# Antibody substitutions at the surface of a GFA family protein

The target is a GFA family protein from Hyphomicrobiales, possibly a single domain of it.

Target sequence: MADERVKSGQCLCGAVKLSASGPFREVIACHCKQCRRWTGYYWGATSVYCDNLSIDEGEEQIAWYQSSDVARRAFCRCCGSSLFYHRSDQAEDAEHTISISPGLFDDPSGFRHGSQIHCEDAGDYYDLPDYGAPRGFAPE

The binder is an antibody Fv, numbered sequentially along each chain.

Starting design: VH: QVQLQQSGAELVRPGTSVKISCKASGYSFTFGYMGWVKQRPGHGLEWIGDILALDGKINYNEKFKGKATLTADTSSSTAYMQLSSLTSEDSAVYFCATKVNNQFYWGQGTTLTVSS VL: DIQMTQSSSSFSVSLGDRTTITCKASEDIKDRLAWFQQKPGNAPRLLISGATTLGTGVPSRFSGSGSGKDYTLSITSLQTEDVATYYCQQYYSAVITFGGGTKLEIK

Co-folded model of the target and the binder:
């Protein structure tokens, strides 16, 4: 039940190579202003426990931007690929999570859209995805 | 292969400080927690605290706040624990430990002897 | 803090027998429970994580069971190398706690 499927992936230029093992959270589409500015669209993200993520090559090419008091966003300094989102204010649980762009993975299968957040900030240049699930308007 | 290599045994005087190191290899140090555990002779295991190198967040056992200070250096993949104001009650074996992909790994232990 | 109680501090069993070691948490830990084996002079060794998952390289005579607050480590066909102290640990709360340990001896 612990280590399920291991997925490998990379940034656009290949300078950062990574592996992650599940469980993978269902993909959340975030329409907040920061995500729109970061990716041009909503940002779809899965997550894993931090200690289930491995940077196999190019950790030195990962740049971090502190996007709020408690949140940081990672990208490849070579090609700009959006990589991670991490909050330092996670719950009092022993196991914390990190959000990952599922588009980084070589095998994109096995991901499901689960929900959307901050839909009130969506741009009119795209349609909201239809997951068959409720849409949420939540703070960042 | 995940490996945790701790610094060697220490013999120190009361009232001083000591810094124990734990060098990690075989996994992505930045994204893992590094925990520290105390074991006095004939006693069980007592968690001191842990640190996530990614953001420097530390969880301490309340008993060890003010006694232990945890740091991590991602460039060397090394975690440190400093123990201050040492007394004979601090004489113990200290372990570092981490969890990677639901497996737990332990360092070999560092024996600390606090003696006049 | 979540209290972890191992009801027996020690006991003796016969070689080849089946034995169990129990661990009780003061609150539901959602199967975030590990079992460790420690021999004198050595670091602890993982046996079971997630209450039931066998650690890498651990013999299949070890198994874990339980849920909620009550967890059990089972050893079938006890071997001489199984003489050790066994600890449970919860890793549900950010404040990690261990049981007091159970020392296993061969008659």
């Amino acid at each position: 039940m612990a280590d399920e499927r291991v997925k490998s992936g990379q940034c656009l230029c290949g300078a950062v190579k990574l592996s992650a093992s599940g469980p993978f959270r269902e993909v959340i589409a975030c329409h907040c202003k920061q995500c729109r500015r970061w990716t041009g669209y909503y940002w779809g993200a899965t997550s894993v426990y931090c200690d289930n993520l491995s940077i196999d090559e190019g950790e030195e090419q990962i740049a971090w931007y502190q996007s709020s008091d408690v949140a940081r966003r990672a990208f490849c300094r070579c090609c700009g690929s959006s990589l991670f989102y991490h909050r330092s204010d996670q719950a009092e649980d022993a196991e914390h999570t990190i959000s990952i762009s599922p588009g980084l993975f070589d095998d994109p299968s096995g991901f499901r859209h689960g929900s959307q957040i901050h839909c009130e900030d969506a741009g009119d240049y795209y349609d909201l995805p239809d997951y068959g699930a409720p849409r949420g308007f939540a703070p960042e | 292969q995940v490996q945790l290599q701790q610094s060697g045994a220490e013999l120190v005087r009361p009232g001083t400080s000591v810094k124990i190191s734990c060098k990690a290899s075989g996994y992505s140090f930045t994204f893992g927690y590094m925990g520290w555990v105390k074991q006095r002779p004939g006693h069980g295991l007592e968690w001191i605290g842990d640190i996530l190198a990614l953001d420097g967040k530390i969880n301490y056992n309340e008993k060890f706040k003010g006694k232990a200070t945890l740091t991590a250096d991602t460039s060397s993949s090394t975690a440190y624990m400093q123990l201050s104001s040492l007394t004979s009650e601090d004489s113990a074996v200290y372990f570092c430990a981490t969890k990677v992909n639901n497996q737990f790994y332990w360092g070999q232990g560092t024996t600390l002897t606090v003696s006049s | 803090d979540i209290q972890m109680t191992q009801s027996s501090s020690s006991f003796s069993v016969s070689l080849g027998d089946r034995t169990t070691i129990t661990c009780k948490a003061s609150e539901d830990i959602k199967d975030r429970l590990a079992w460790f084996q420690q021999k004198p002079g050595n670091a602890p060794r993982l046996l079971i994580s997630g209450a039931t998952t066998l650690g890498t390289g651990v013999p299949s005579r070890f198994s874990g069971s339980g849920s909620g607050k009550d967890y059990t480590l089972s050893i079938t066909s006890l071997q001489t190398e199984d003489v050790a102290t066994y600890y449970c640990q919860q890793y549900y709360s950010a404040v990690i706690t261990f049981g007091g340990g159970t020392k296993l001896e061969i008659k």

The target site spans strand residues including Leu53, Ile55 and Trp64, helical residues including Asp51 and Glu59, and an acidic loop containing Glu92 to His96. Every structure and binding effect described here is computed, not measured.

## Heavy-chain CDR-H1

Round 1 combines heavy-chain p.Ser28Thr / light-chain p.Thr53Ser, and predicted binding is better than for the starting design. Heavy-chain Thr28 keeps the hydrogen bond to the target Ile55 backbone and trades contacts with target Ser54 for packing on Ile55, plausibly through its added methyl group. Light-chain position 53 has no steady contact before or after, but neither substitution is tested alone. Both enter the baseline, the best design so far.

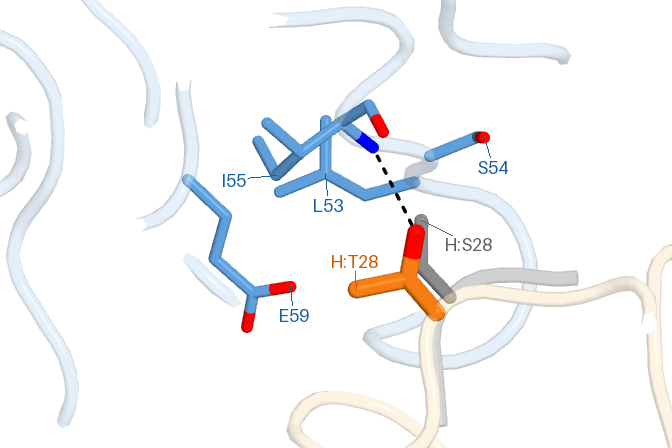
Heavy-chain p.Ser28Thr near target Leu53, Ser54, Ile55 and Glu59, with the old side chain gray, the new one orange and target residues blue. In every panel, a dashed line is a polar contact in that particular model; the discussion ignores those that don't recur across predictions.

With heavy-chain p.Thr30Ile in round 2, the antibody is expected to bind better. A hydrogen bond to target Glu59 gives way to a glancing contact, while heavy-chain Phe31 gains a backbone hydrogen bond with target Asp51 and leaves target Phe84. The benefit may therefore come from how the loop settles. The substitution is kept.

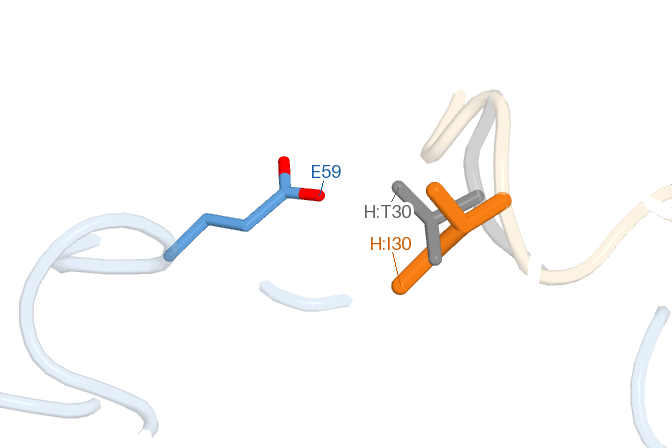
Heavy-chain p.Thr30Ile beside target Glu59.

Round 3 makes heavy-chain p.Tyr33Lys, and modelled recognition improves. Lysine loses tyrosine's hydrogen bond to target His96 but still lies against that ring, and it bonds to the backbone of target Asp93 and Ala94. A flexible, positive side chain plausibly suits this acidic loop. Heavy-chain Phe31 and Leu52 also gain packing on target Cys50 and His96, respectively. The lysine joins the baseline.

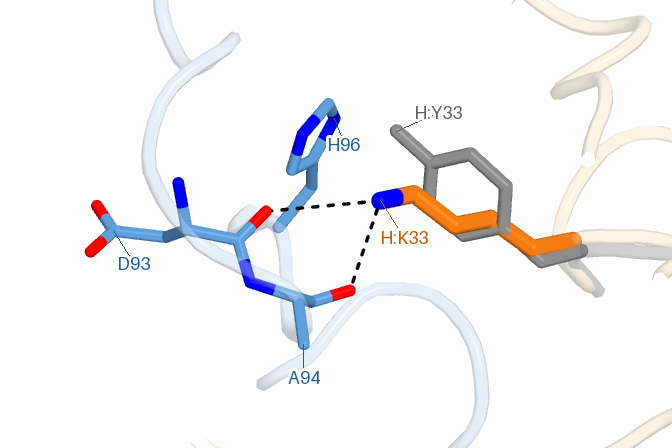
Heavy-chain p.Tyr33Lys with target Asp93, Ala94 and His96.

Round 4 tests heavy-chain p.Phe31Leu, and predicted binding is equivalent. Leucine retains target Cys50, Leu53 and the Asp51 backbone bond, but no longer reaches Ile55, Trp64 or Ile98. The contacts do not explain why this loss is tolerated. The baseline stands.

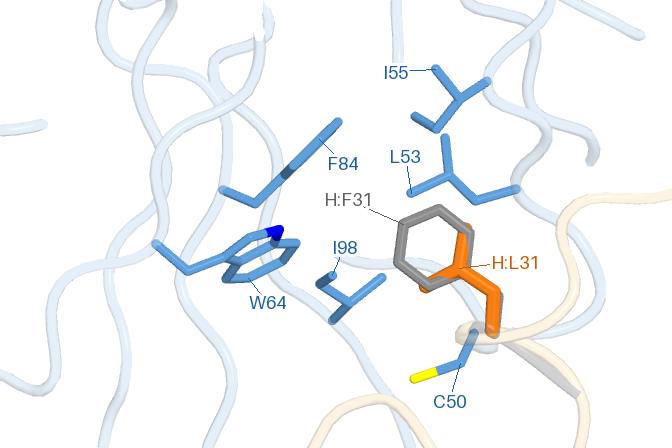
Heavy-chain p.Phe31Leu among target Cys50, Leu53, Ile55, Trp64, Phe84 and Ile98.

With heavy-chain p.Ile30Thr / p.Lys33Pro in round 5, binding is expected to be far worse. Neither new residue holds a steady contact, the pose shifts, and heavy-chain Phe31 loses its bond to target Asp51. Proline cannot replace lysine's hydrogen bonds and may distort the loop, although its effect is not separated from the reversal of round 2. The pair is discarded.

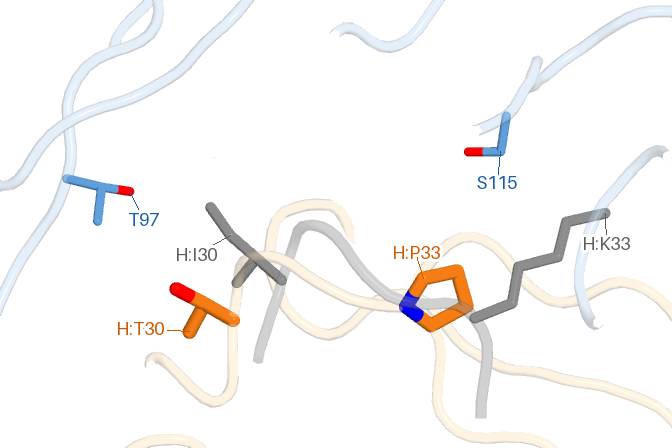
Heavy-chain p.Ile30Thr / p.Lys33Pro with target Thr97 and Ser115, the old binder overlaid on the new pose.

In round 6, heavy-chain p.Ile30Met leaves modelled recognition level with the baseline. Methionine rests against target Glu59 and Trp64, which isoleucine only grazes, but heavy-chain Phe31 loses its own contact with that tryptophan. The changes may offset each other, and isoleucine stays.

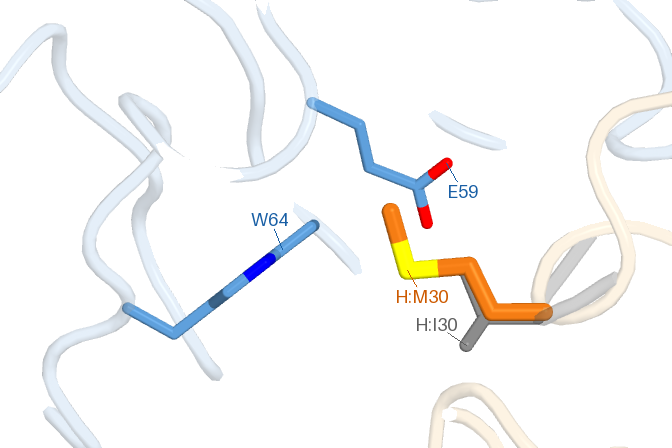
Heavy-chain p.Ile30Met with target Glu59 and Trp64.

## Light-chain CDR-L3

Round 7 tests light-chain p.Tyr92Arg, and computed binding is about the same. Arginine keeps the backbone bond with target Ala94 and adds a salt bridge to target Asp93. That aspartate, however, loses its contacts with heavy-chain Lys33 and light-chain Ala94, suggesting an exchange of partners without net gain. Tyrosine is retained.

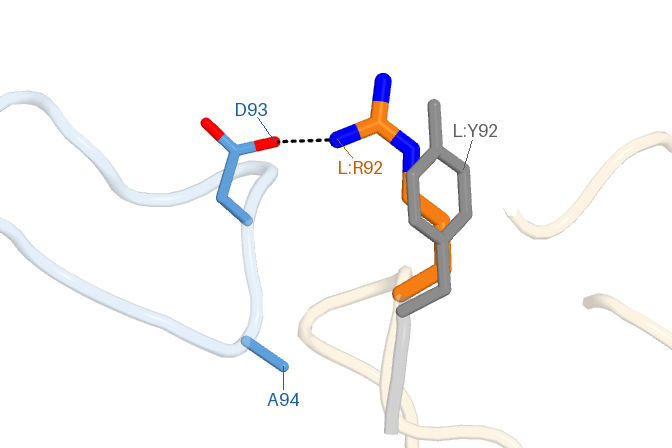
Light-chain p.Tyr92Arg with target Asp93 and Ala94.

With light-chain p.Ser93Tyr in round 8, the antibody is expected to bind about as well. Serine skims target Glu92, Asp93 and Ala94, and the larger ring only brushes Glu92 and Ala94, apparently finding nothing to fill. Light-chain Arg32 loses its hydrogen bond to target Tyr49. The baseline is unchanged.

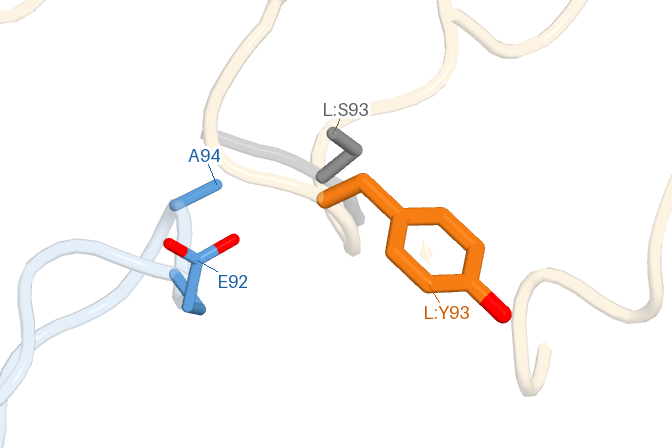
Light-chain p.Ser93Tyr with target Glu92 and Ala94.

## Across the heavy-chain loops

Round 9 makes heavy-chain p.Leu52Lys in CDR-H2, and modelled recognition is poorer. Both side chains contact target His96, but heavy-chain Lys33 now loses that ring and its bond to target Asp93. Heavy-chain Phe31 also loses its backbone bond, and new packing on target Phe84 and Arg72 does not appear to compensate. Two lysines beside one histidine may repel or crowd each other. Leucine stays.

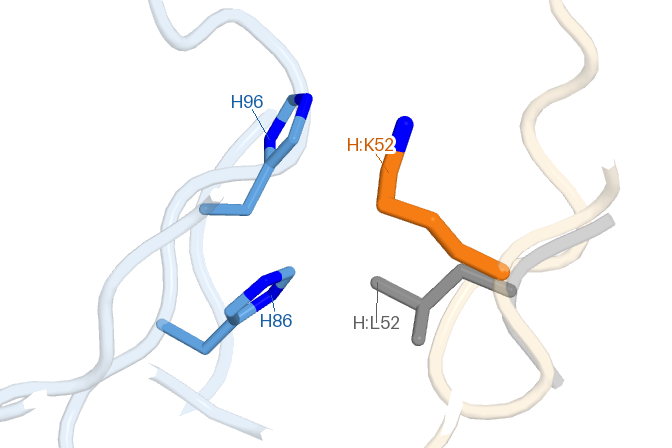
Heavy-chain p.Leu52Lys with target His86 and His96.

Round 10 tests heavy-chain p.Thr28Ser / p.Lys33Met, and predicted binding is worse. Serine keeps the bond to the target Ile55 backbone but loses the packing. Methionine covers target His96 but lacks the amino group that bonds to target Asp93 and Ala94. The heavy-chain Phe31 backbone bond disappears too. Either substitution could be responsible, and neither is kept.

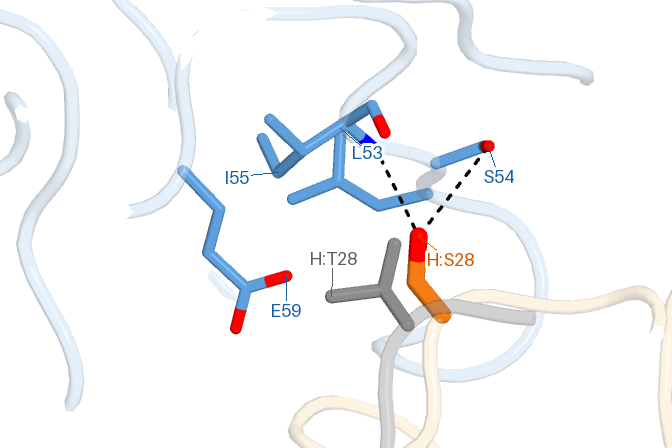
Heavy-chain p.Thr28Ser with target Leu53, Ser54, Ile55 and Glu59.

In round 11, heavy-chain p.Asn102Ser in CDR-H3 gives modelled recognition comparable to the baseline. Both residues make only marginal contact with target Asn52, suggesting a peripheral position. The substitution is not adopted.

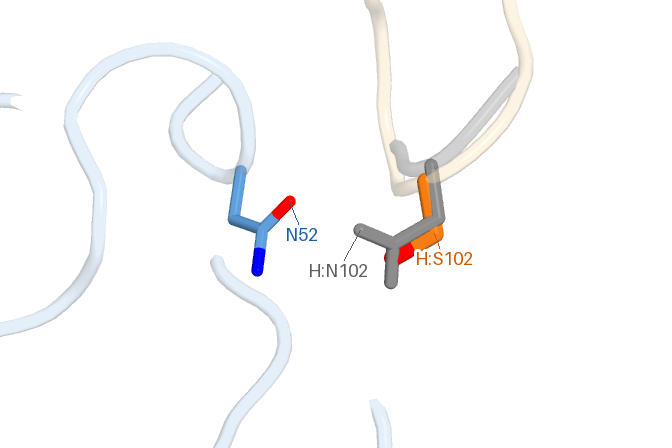
Heavy-chain p.Asn102Ser beside target Asn52.

With heavy-chain p.Ile30Thr / p.Gly32Ala in round 12, binding is expected to be about the same. Threonine restores the hydrogen bond to target Glu59, while alanine, like glycine, hardly meets target Asp51. Heavy-chain Phe31 loses packing on target Cys50 and Ile98, as does heavy-chain Lys99 on target Asp51. Given round 2, alanine may offset a cost of threonine, but the contacts do not show how. The baseline stands.

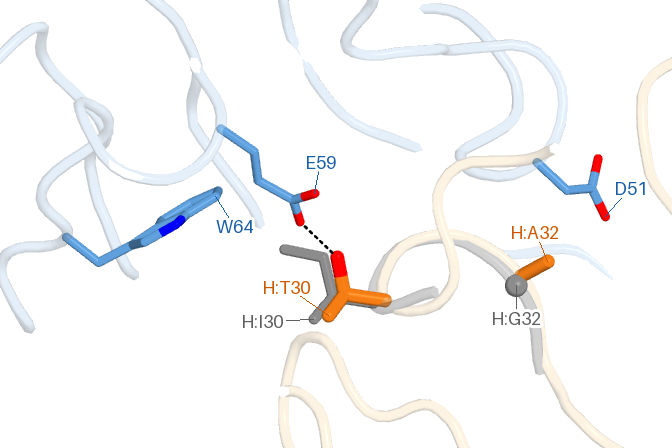
Heavy-chain p.Ile30Thr / p.Gly32Ala with target Asp51, Glu59 and Trp64.

## Around target Ala94, Glu95 and Asp51

Round 13 tests light-chain p.Tyr92Thr, and predicted binding is equivalent. The bond with target Ala94 survives, as it does with arginine, so this position probably works through its backbone. Light-chain Arg32 gains packing on target Tyr49, while light-chain Ala94 loses it on target Asp93. Tyrosine stays.

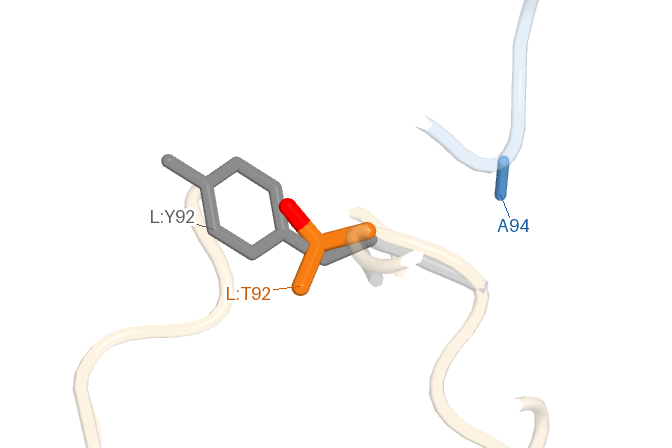
Light-chain p.Tyr92Thr beside target Ala94.

With heavy-chain p.Gly32Thr / light-chain p.Tyr91Asn in round 14, the antibody is expected to bind far worse. Threonine presses against target Asp51, while asparagine loses the packing that tyrosine provides on target Glu95. Heavy-chain Lys33 also releases target Asp93 and His96. Crowding in CDR-H1, loss of the aromatic ring, or both may be the cause. Neither substitution is kept.

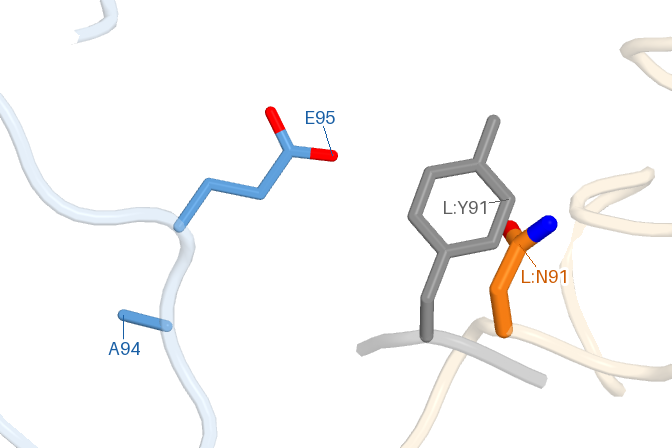
Light-chain p.Tyr91Asn with target Ala94 and Glu95.

Round 15 combines heavy-chain p.Lys99Glu / light-chain p.Arg32Gly, and modelled recognition is far poorer. In the baseline, the CDR-H3 lysine forms salt bridges with target Asp51 and Glu95, and the CDR-L1 arginine pairs with Glu95 and bonds to target Tyr49. The variant cannot be placed reliably, so its contacts are unknown. Removing two positive charges and adding a negative one probably disfavors this acidic patch, though the individual effects are unresolved. The pair is discarded.

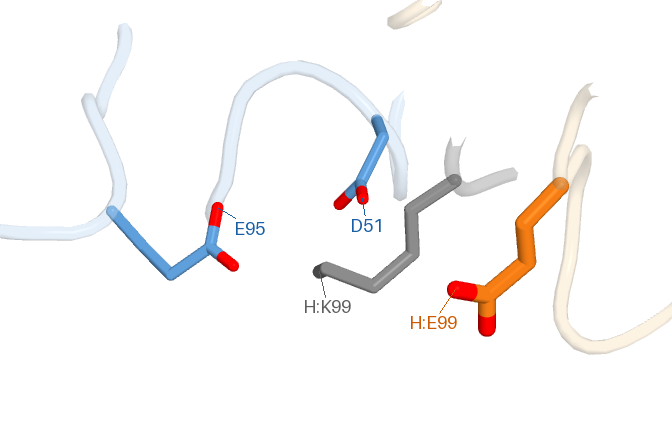
Heavy-chain p.Lys99Glu with target Asp51 and Glu95.

## The whole interface

The best design is that of round 3, carrying heavy-chain p.Ser28Thr / p.Thr30Ile / p.Tyr33Lys and light-chain p.Thr53Ser. It is predicted to bind far better than the starting design, with a confidently modelled interface.

Final design: VH: QVQLQQSGAELVRPGTSVKISCKASGYTFIFGKMGWVKQRPGHGLEWIGDILALDGKINYNEKFKGKATLTADTSSSTAYMQLSSLTSEDSAVYFCATKVNNQFYWGQGTTLTVSS VL: DIQMTQSSSSFSVSLGDRTTITCKASEDIKDRLAWFQQKPGNAPRLLISGATSLGTGVPSRFSGSGSGKDYTLSITSLQTEDVATYYCQQYYSAVITFGGGTKLEIK

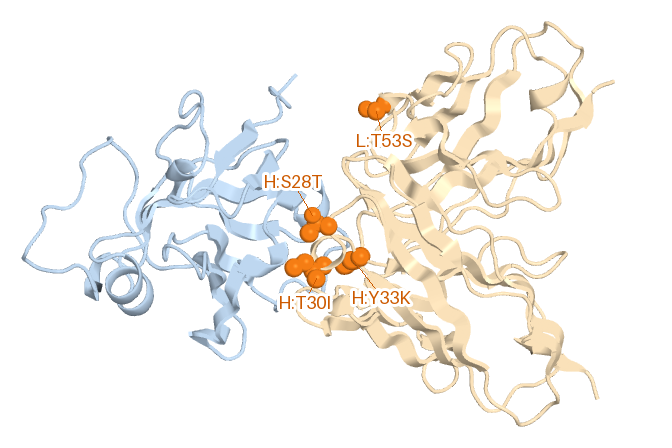
The final complex, with the target pale blue, the binder pale orange and side chains that differ from the start as orange spheres.

The predictions favor positive side chains facing the target's acidic surface: heavy-chain Lys33 at the backbone of target Asp93 and Ala94, heavy-chain Lys99 between target Asp51 and Glu95, and light-chain Arg32 at Glu95, supported by the ring of light-chain Tyr91. Toward the target's strands, they favor heavy-chain Thr28, isoleucine or methionine at heavy-chain position 30, and a hydrophobic phenylalanine or leucine at 31. Light-chain positions 92 and 93 and heavy-chain position 102 tolerate the alternatives tried.

Extra positive charge is not favored everywhere, since heavy-chain position 52 does better with leucine than lysine. On the less direct evidence of paired substitutions, the predictions also argue against proline or methionine at heavy-chain position 33, threonine at heavy-chain position 32, losing the light-chain Tyr91 ring, and removing or reversing the charges that meet target Glu95.